# Side-chain recognition between a nanobody and a metal-sulfur cluster assembly factor

The target is a metal-sulfur cluster assembly factor from Pallidibacillus, or possibly one domain of it.

Target sequence: MTIEDKIYEELKFVFDPEFGVSIVDLGYIYQLHVDEQYNVKITMTCISESVQIQDWLKSGVEFAVASVDGIKSVTVELVSEPKWNPSMMKKSIKNELIGIKEK

Starting nanobody, numbered sequentially along the chain: QVQLVESGGGLVQPGGSLRLSCAASGFTVDDAHMYWVRQAPGKGPEWLSHMPAKSDYTKYTDSVKGRFTISRDNAKNTLYLQMNSLKPDDTAVYYCVAATVGRLPRAYWGQGTQVTVSS

Structure prediction before any mutation:
């Protein structure tokens, strides 16, 4: 497994606190970059406009990435472009979210 | 129905200890990834510790290493956070988080328990 693969495995367990769904499945991770010194930059988004939720997610991503052996540093950049939309979600998750909201 | 209920918070002096409990129902704590997260006033949330499903391997953020210990008691279906050498900077609401495993993983968390470290 590459270092990037190991990072993605940890990111699968970072969840959006409003939806309770993995940020990987929601399509929140736009870019992952690891330099030669193992400094990691994550570019990501989230659905919520709440600063509290945004900070919660950034902190969770930082913790998850730092959990991978060999990582020197982690920078998480939360962006609004490109705008998130439902087509970015894994299809099976999108169907479950619609069902959860209507129940 | 999944439910997580945190308890054991309160007022404690600097240097003191507290043990937080997270009682789980609707799932077995050994079958989920379990976490402690805290949020202090005026600060962003901080993920403190992780105990993976089916594993005794533990991870901690640097600010709590050596002072805090995550553990679980499968017989009581309860996750714990033993907090020693408490500092005013540890004042926060503490949340227990469970991440289920499988085809459609989900996260659950409780309402939190307040810890205040003050003279």
């Amino acid at each position: 497994m590459t270092i990037e693969d190991k990072i993605y495995e940890e990111l699968k367990f970072v969840f959006d606190p409003e939806f309770g769904v993995s940020i990987v499945d929601l399509g929140y991770i736009y870019q992952l970059h690891v330099d030669e010194q193992y400094n990691v930059k994550i570019t990501m988004t989230c659905i919520s406009e709440s600063v509290q939720i945004q900070d919660w997610l950034k902190s969770g991503v930082e913790f998850a990435v730092a959990s991978v052996d060999g990582i020197k540093s982690v920078t998480v950049e939360l962006v609004s472009e490109p705008k998130w939309n439902p087509s970015m979600m894994k299809k099976s998750i999108k169907n479950e979210l619609i069902g959860i909201k209507e129940k | 129905q999944v439910q997580l209920v945190e308890s054991g918070g309160g007022l404690v002096q600097p240097g003191g200890s507290l043990r937080l409990s997270c009682a789980a129902s609707g799932f077995t704590v050994d079958d989920a990834h379990m976490y402690w997260v805290r949020q202090a006033p005026g600060k962003g949330p901080e993920w403190l510790s992780h105990m993976p499903a089916k594993s005794d391997y533990t991870k901690y953020t640097d600010s709590v290493k050596g002072r805090f210990t995550i553990s679980r008691d499968n017989a009581k279906n309860t996750l714990y956070l033993q907090m020693n050498s408490l500092k005013p900077d540890d004042t926060a609401v503490y949340y227990c988080v469970a991440a289920t495993v499988g085809r459609l993983p989900r996260a659950y968390w409780g309402q939190g328990t307040q810890v205040t470290v003050s003279s």

Every structure and every effect on binding described here is computed, and none is measured.

## The binder loops facing the target

The first trial makes A107S in CDR3, and the variant is predicted to lose affinity against the reference, the best design so far. A107 rests on target F15 and forms a backbone-to-backbone hydrogen bond with target G20. Serine's hydroxyl may suit this nonpolar contact poorly, but the variant has no reliable pose to show it.

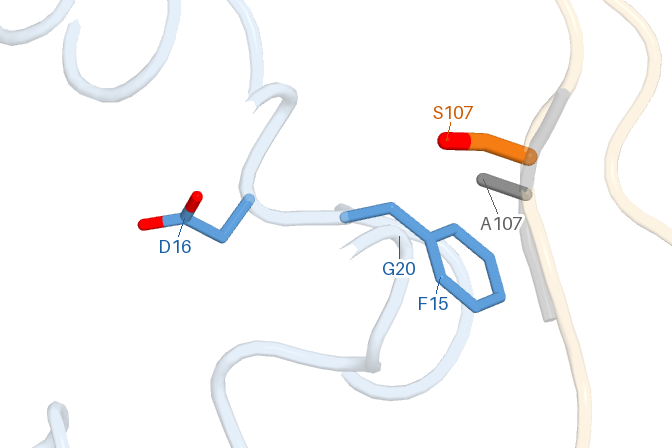
A107S near target F15, D16 and G20, with the old side chain in gray, the new one in orange and target residues in blue. Dashes in these pictures mark polar contacts in a single prediction; the text follows the consensus of the predictions, so the two can differ.

With H33Y, in CDR1, predicted affinity falls below the reference. Histidine lies against target F13. The larger tyrosine may not fit there, although its complex is too uncertain to establish a cause.

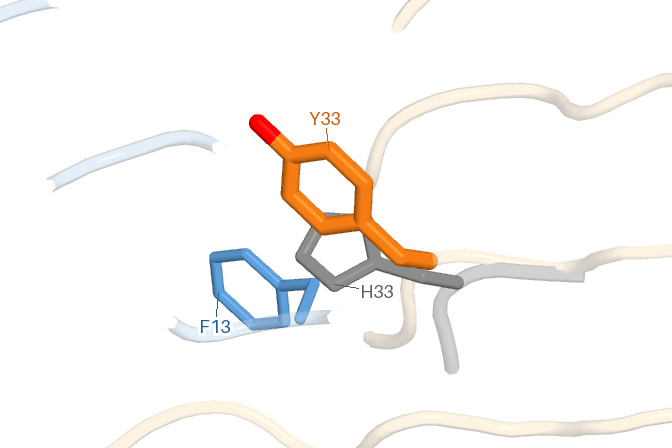
H33Y beside target F13.

The computed effect of V101Q, in CDR3, is neutral. Valine and glutamine both merely graze target F13, so added polarity seems to matter little here. V101 stays.

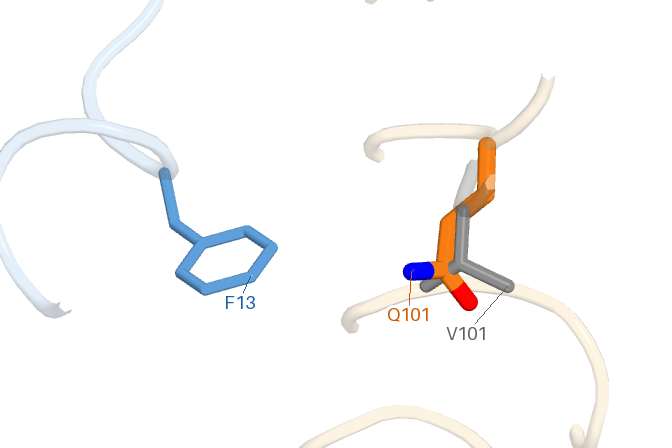
V101Q beside target F13.

The model estimates that L104I, also in CDR3, leaves binding about the same. Leucine leans on target E96, and isoleucine reaches target I93 as well. The extra nonpolar contact brings no clear advantage, and L104 is retained.

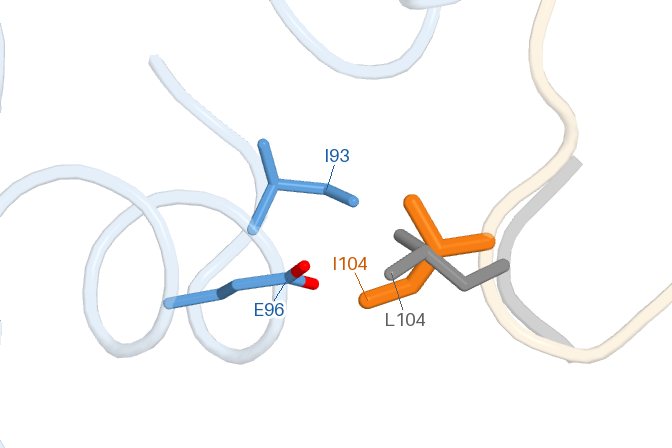
L104I with target I93 and E96.

Next door, the R103T variant is predicted to keep its affinity. Arginine has no persistent partner, and threonine only brushes target I93, so there appears to be little to lose or gain. The reference is unchanged.

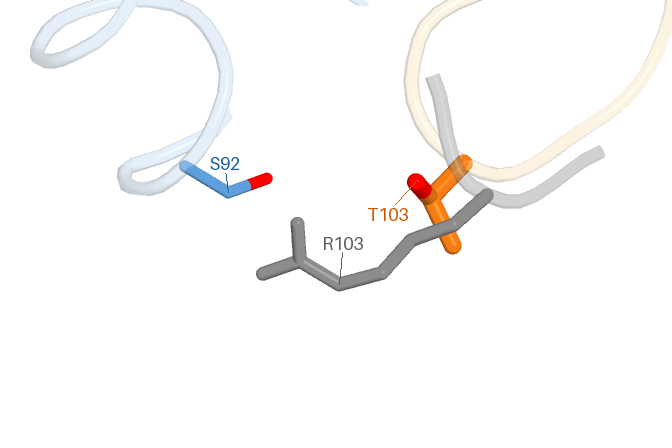
R103T near target S92.

## CDR2, CDR1 and the target's helices

With K59M, in CDR2, modelled affinity sinks far below the reference. Lysine lies against target S67 and hydrogen-bonds to its backbone. Methionine offers similar reach without the charged amino group, and the model cannot place the variant with confidence.

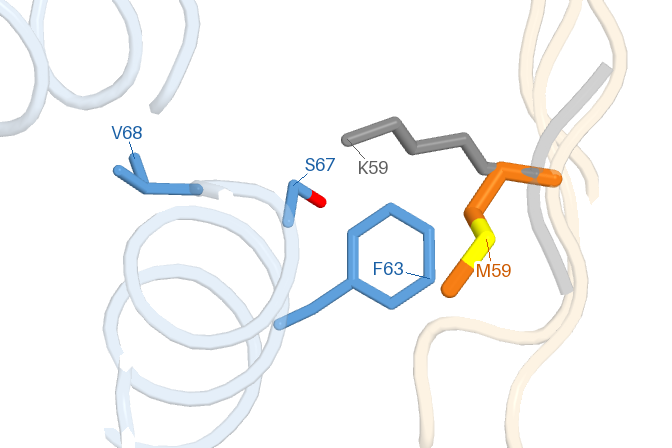
K59M laid onto the earlier design's pose, with target F63, S67 and V68.

The predicted effect of K59L is unfavorable. Leucine's branched hydrocarbon cannot reproduce the hydrogen bond to target S67, and again no dependable pose emerges. Nonpolar bulk seems a poor substitute for this lysine.

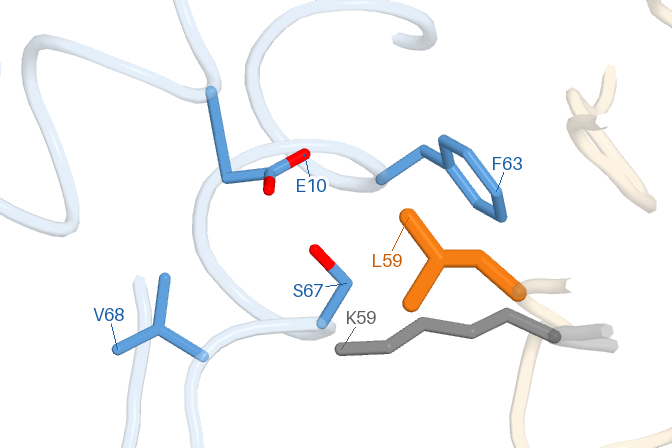
K59L with target E10, F63, S67 and V68.

The model estimates that Y35W, in CDR1, boosts binding. Tyrosine only skims target F13, whereas tryptophan settles against both F13 and F15. Its broader ring system plausibly covers nonpolar surface that tyrosine leaves unused. This variant becomes the reference.

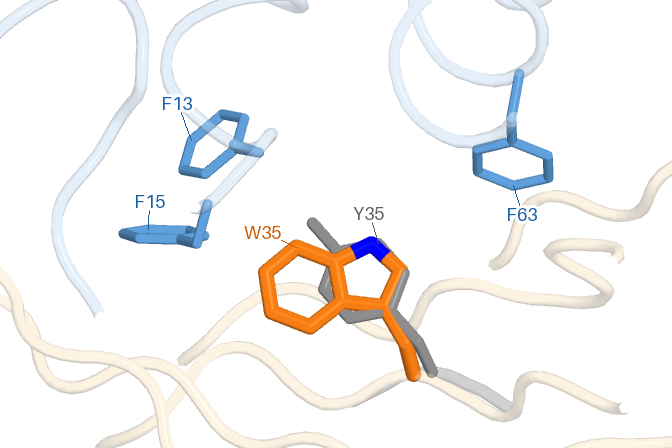
Y35W with target F13, F15 and F63.

On this background, the K59S variant is predicted to lose a great deal of affinity. In the reference, lysine now forms a salt bridge with target E10 while still touching target S67. Serine is short and uncharged, and yields no trustworthy pose. All three replacements remove the positive charge, which suggests that it matters alongside lysine's reach.

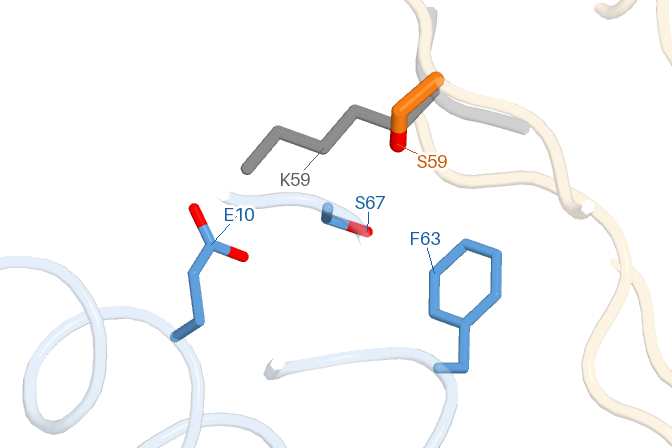
K59S with target E10, F63 and S67.

## CDR3 and the target loop around F15

With R106K, predicted affinity stays about level with the reference. Arginine hydrogen-bonds to the backbone of target F19, while lysine makes only glancing contact with target F19 and G20. That bond appears dispensable, but the substitution offers no gain and R106 remains.

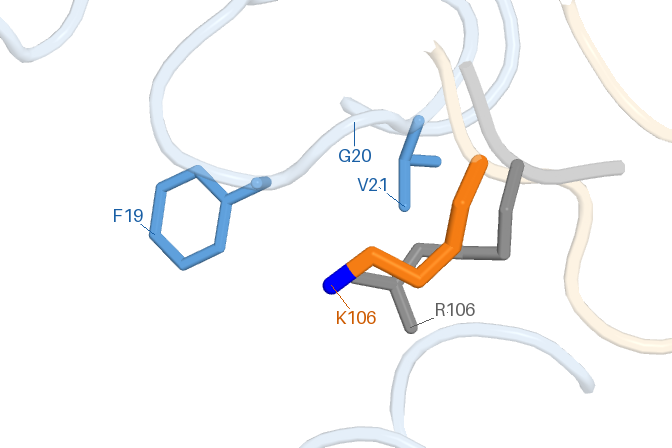
R106K with target F19, G20 and V21.

The computed effect of A107T is unfavorable. In the current reference, alanine touches target F15 and G20 and holds the backbone hydrogen bond to G20. Threonine keeps only the F15 contact. Its branch close to the main chain may disturb the backbone pairing without supplying enough surface to compensate.

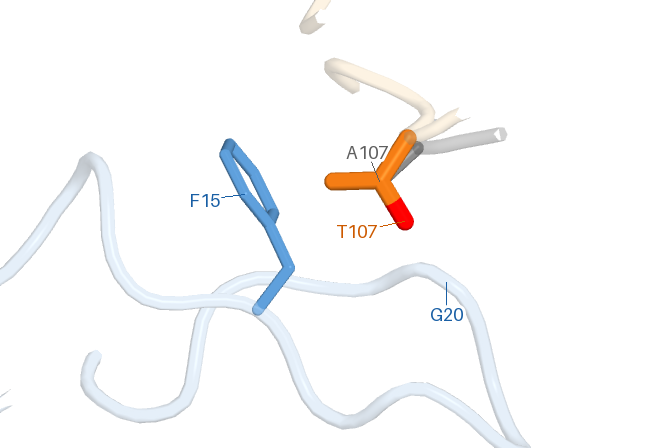
A107T with target F15 and G20.

The model estimates that A107Y strengthens binding. Tyrosine also gives up alanine's contacts with target G20, but its ring lies against target F15, P17 and W56, and it hydrogen-bonds to the F15 backbone.

The pose shifts as well. Binder W47 gains contact with target V14 and a backbone hydrogen bond to target S59, binder R103 meets target E96, and binder W109 leaves target P17. The benefit may come from both the ring's fit and this reseating. Y107 joins W35 in the reference.

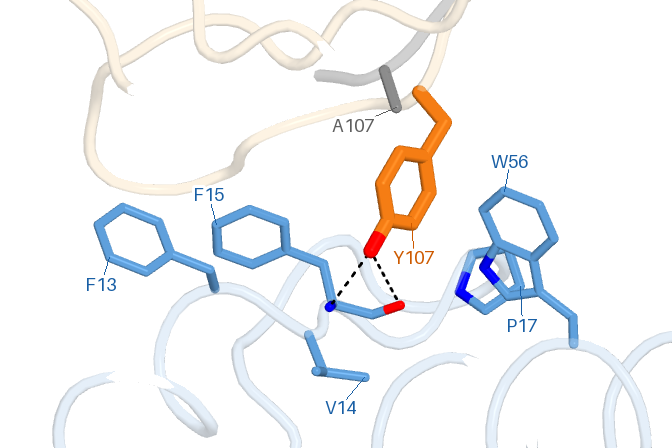
A107Y with target F13, V14, F15, P17 and W56, the old binder laid onto the new pose.

The A99F variant is predicted to gain substantial affinity. Alanine touches only target F15, while phenylalanine spans target F15 and G20. Glycine has no side chain, so a flat ring can approach its backbone closely, which may explain the gain. The improvement comes even though binder R103 loses its packing and salt bridge with target E96, and binder P105 leaves target F15. F99 is carried forward.

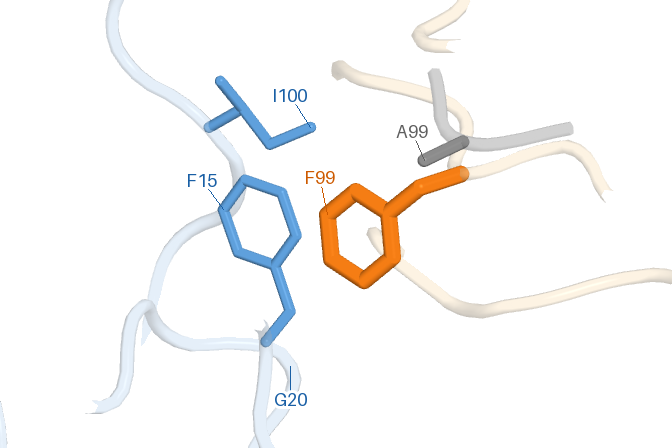
A99F with target F15, G20 and I100.

With F99Y, modelled affinity drops below the new reference. Tyrosine preserves the contacts with target F15 and G20 and adds a hydrogen bond to the G20 backbone, so the contacts alone do not explain the loss. Taking the hydroxyl out of water may cost more than the bond returns.

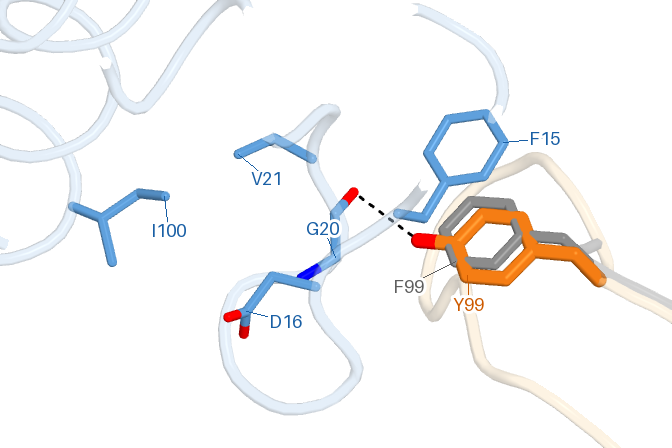
F99Y with target F15, D16, G20, V21 and I100.

The predicted effect of Y107G is strongly unfavorable. Tyrosine's contacts with target F15, P17 and W56 disappear, and glycine restores the backbone pairing with target G20 in a shifted pose. Binder V97 picks up target F15, binder F99 meets target F13, and binder W47 gains a hydrogen bond to target S59. However, binder H33 and W35 lose target F15, and W47 loses target V14. The tyrosine therefore seems to help position its neighbors too.

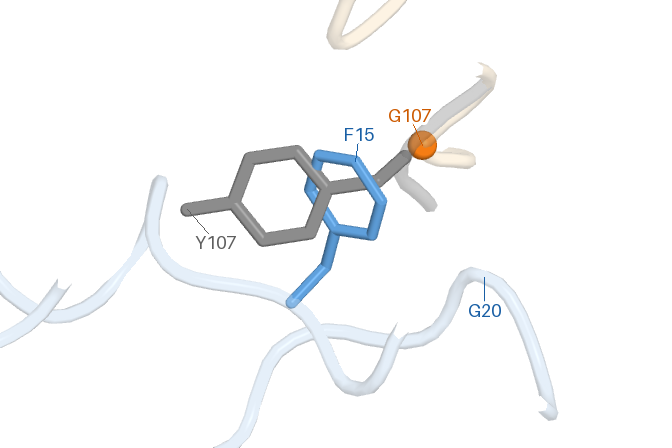
Y107G with target F15 and G20, the old binder laid onto the new pose.

The model estimates that Y107D sharply diminishes binding, and it finds no convincing pose. Aspartate puts a short, charged group where tyrosine's ring meets target F15, P17 and W56. Such nonpolar surroundings would be expected to accommodate a carboxylate poorly.

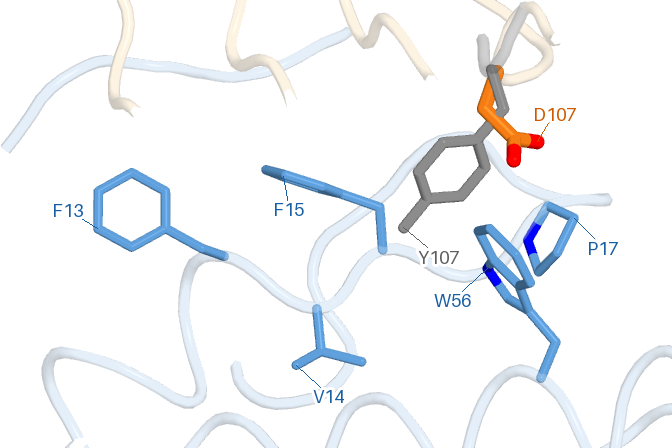
Y107D laid onto the earlier design's pose, with target F13, V14, F15, P17 and W56.

The F99G variant is predicted to lose affinity. Where phenylalanine covers target F15 and G20, glycine hardly reaches F15, and binder H33 also loses that partner. Binder P105 now contacts target F15 and G20, and binder R103 regains its salt bridge with target E96. These contacts apparently do not make up for the missing ring.

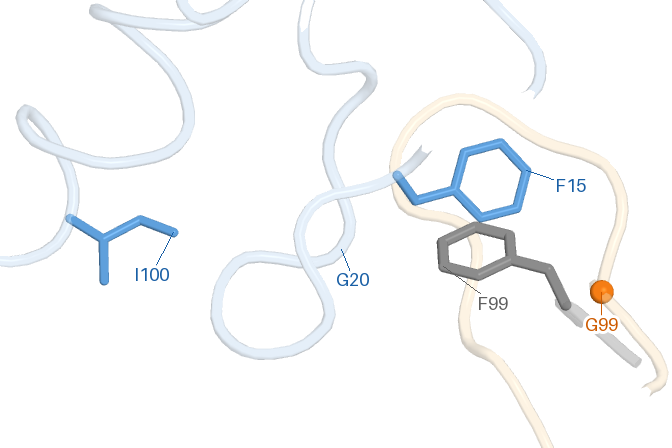
F99G with target F15, G20 and I100.

With P105F, computed affinity remains close to the reference. Both proline and phenylalanine only skirt target G20. An aromatic ring seems to add little where it finds no surface to rest on, and P105 is kept.

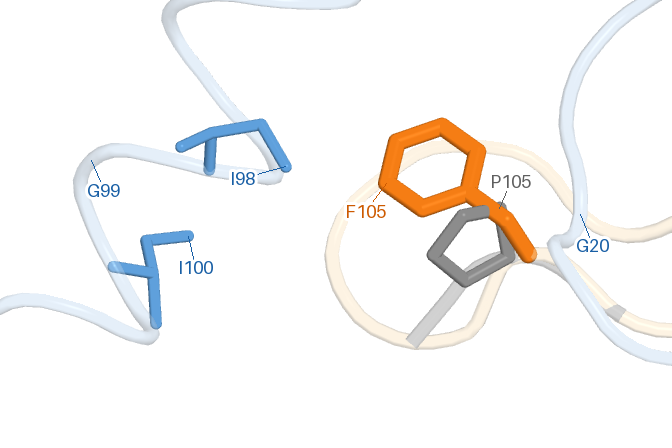
P105F with target G20, I98, G99 and I100.

The predicted effect of Y107H is markedly unfavorable. Histidine touches target P17 and hydrogen-bonds to its backbone, but lacks tyrosine's contacts with target F15 and W56. Farther away, binder K59 stops packing against target E10, and binder K65 loses a hydrogen bond to the backbone of target A66. The smaller, more polar ring appears unable to span the site.

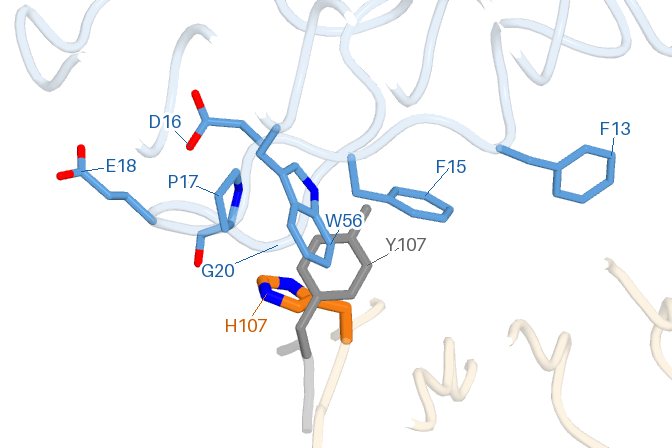
Y107H with target F13, F15, D16, P17, E18, G20 and W56.

## The whole interface

The best design carries Y35W, A99F and A107Y. It is predicted to bind far better than the starting nanobody, and its interface is modelled with confidence.

Final sequence: QVQLVESGGGLVQPGGSLRLSCAASGFTVDDAHMWWVRQAPGKGPEWLSHMPAKSDYTKYTDSVKGRFTISRDNAKNTLYLQMNSLKPDDTAVYYCVAFTVGRLPRYYWGQGTQVTVSS

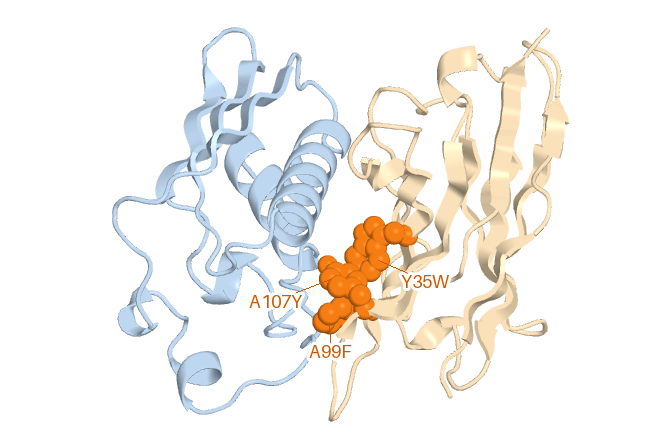
The final complex, with the target in pale blue, the binder in pale orange and the side chains that differ from the start as orange spheres.

The predictions favor aromatic coverage of target F15 and its surroundings. Tryptophan at binder position 35 bridges target F13 and F15, phenylalanine at 99 covers target F15 and G20, and tyrosine at 107 links target F15, P17 and W56 while bonding to the F15 backbone. The choice of ring matters: histidine is preferred over tyrosine at 33, phenylalanine over tyrosine at 99, and tyrosine over histidine at 107.

On the target's helices, the predictions favor the long, positively charged lysine at binder position 59, next to target E10 and S67. Binder framework residues V37, P45, W47 and T61 together cover the surface around target W56, S59 and F63, and binder K65 forms a salt bridge with target D69. These framework positions are not varied, so their importance is inferred from contacts alone.

The changes to avoid, by these predictions, are uncharged replacements for binder K59, a hydroxyl on the ring at 99, removal of the ring at 99, and small or acidic residues at 107. The substitutions tried at binder positions 101 and 103 to 106 make little computed difference. This target appears to reward well-fitted rings around F15 more than added contacts at the edge of the interface.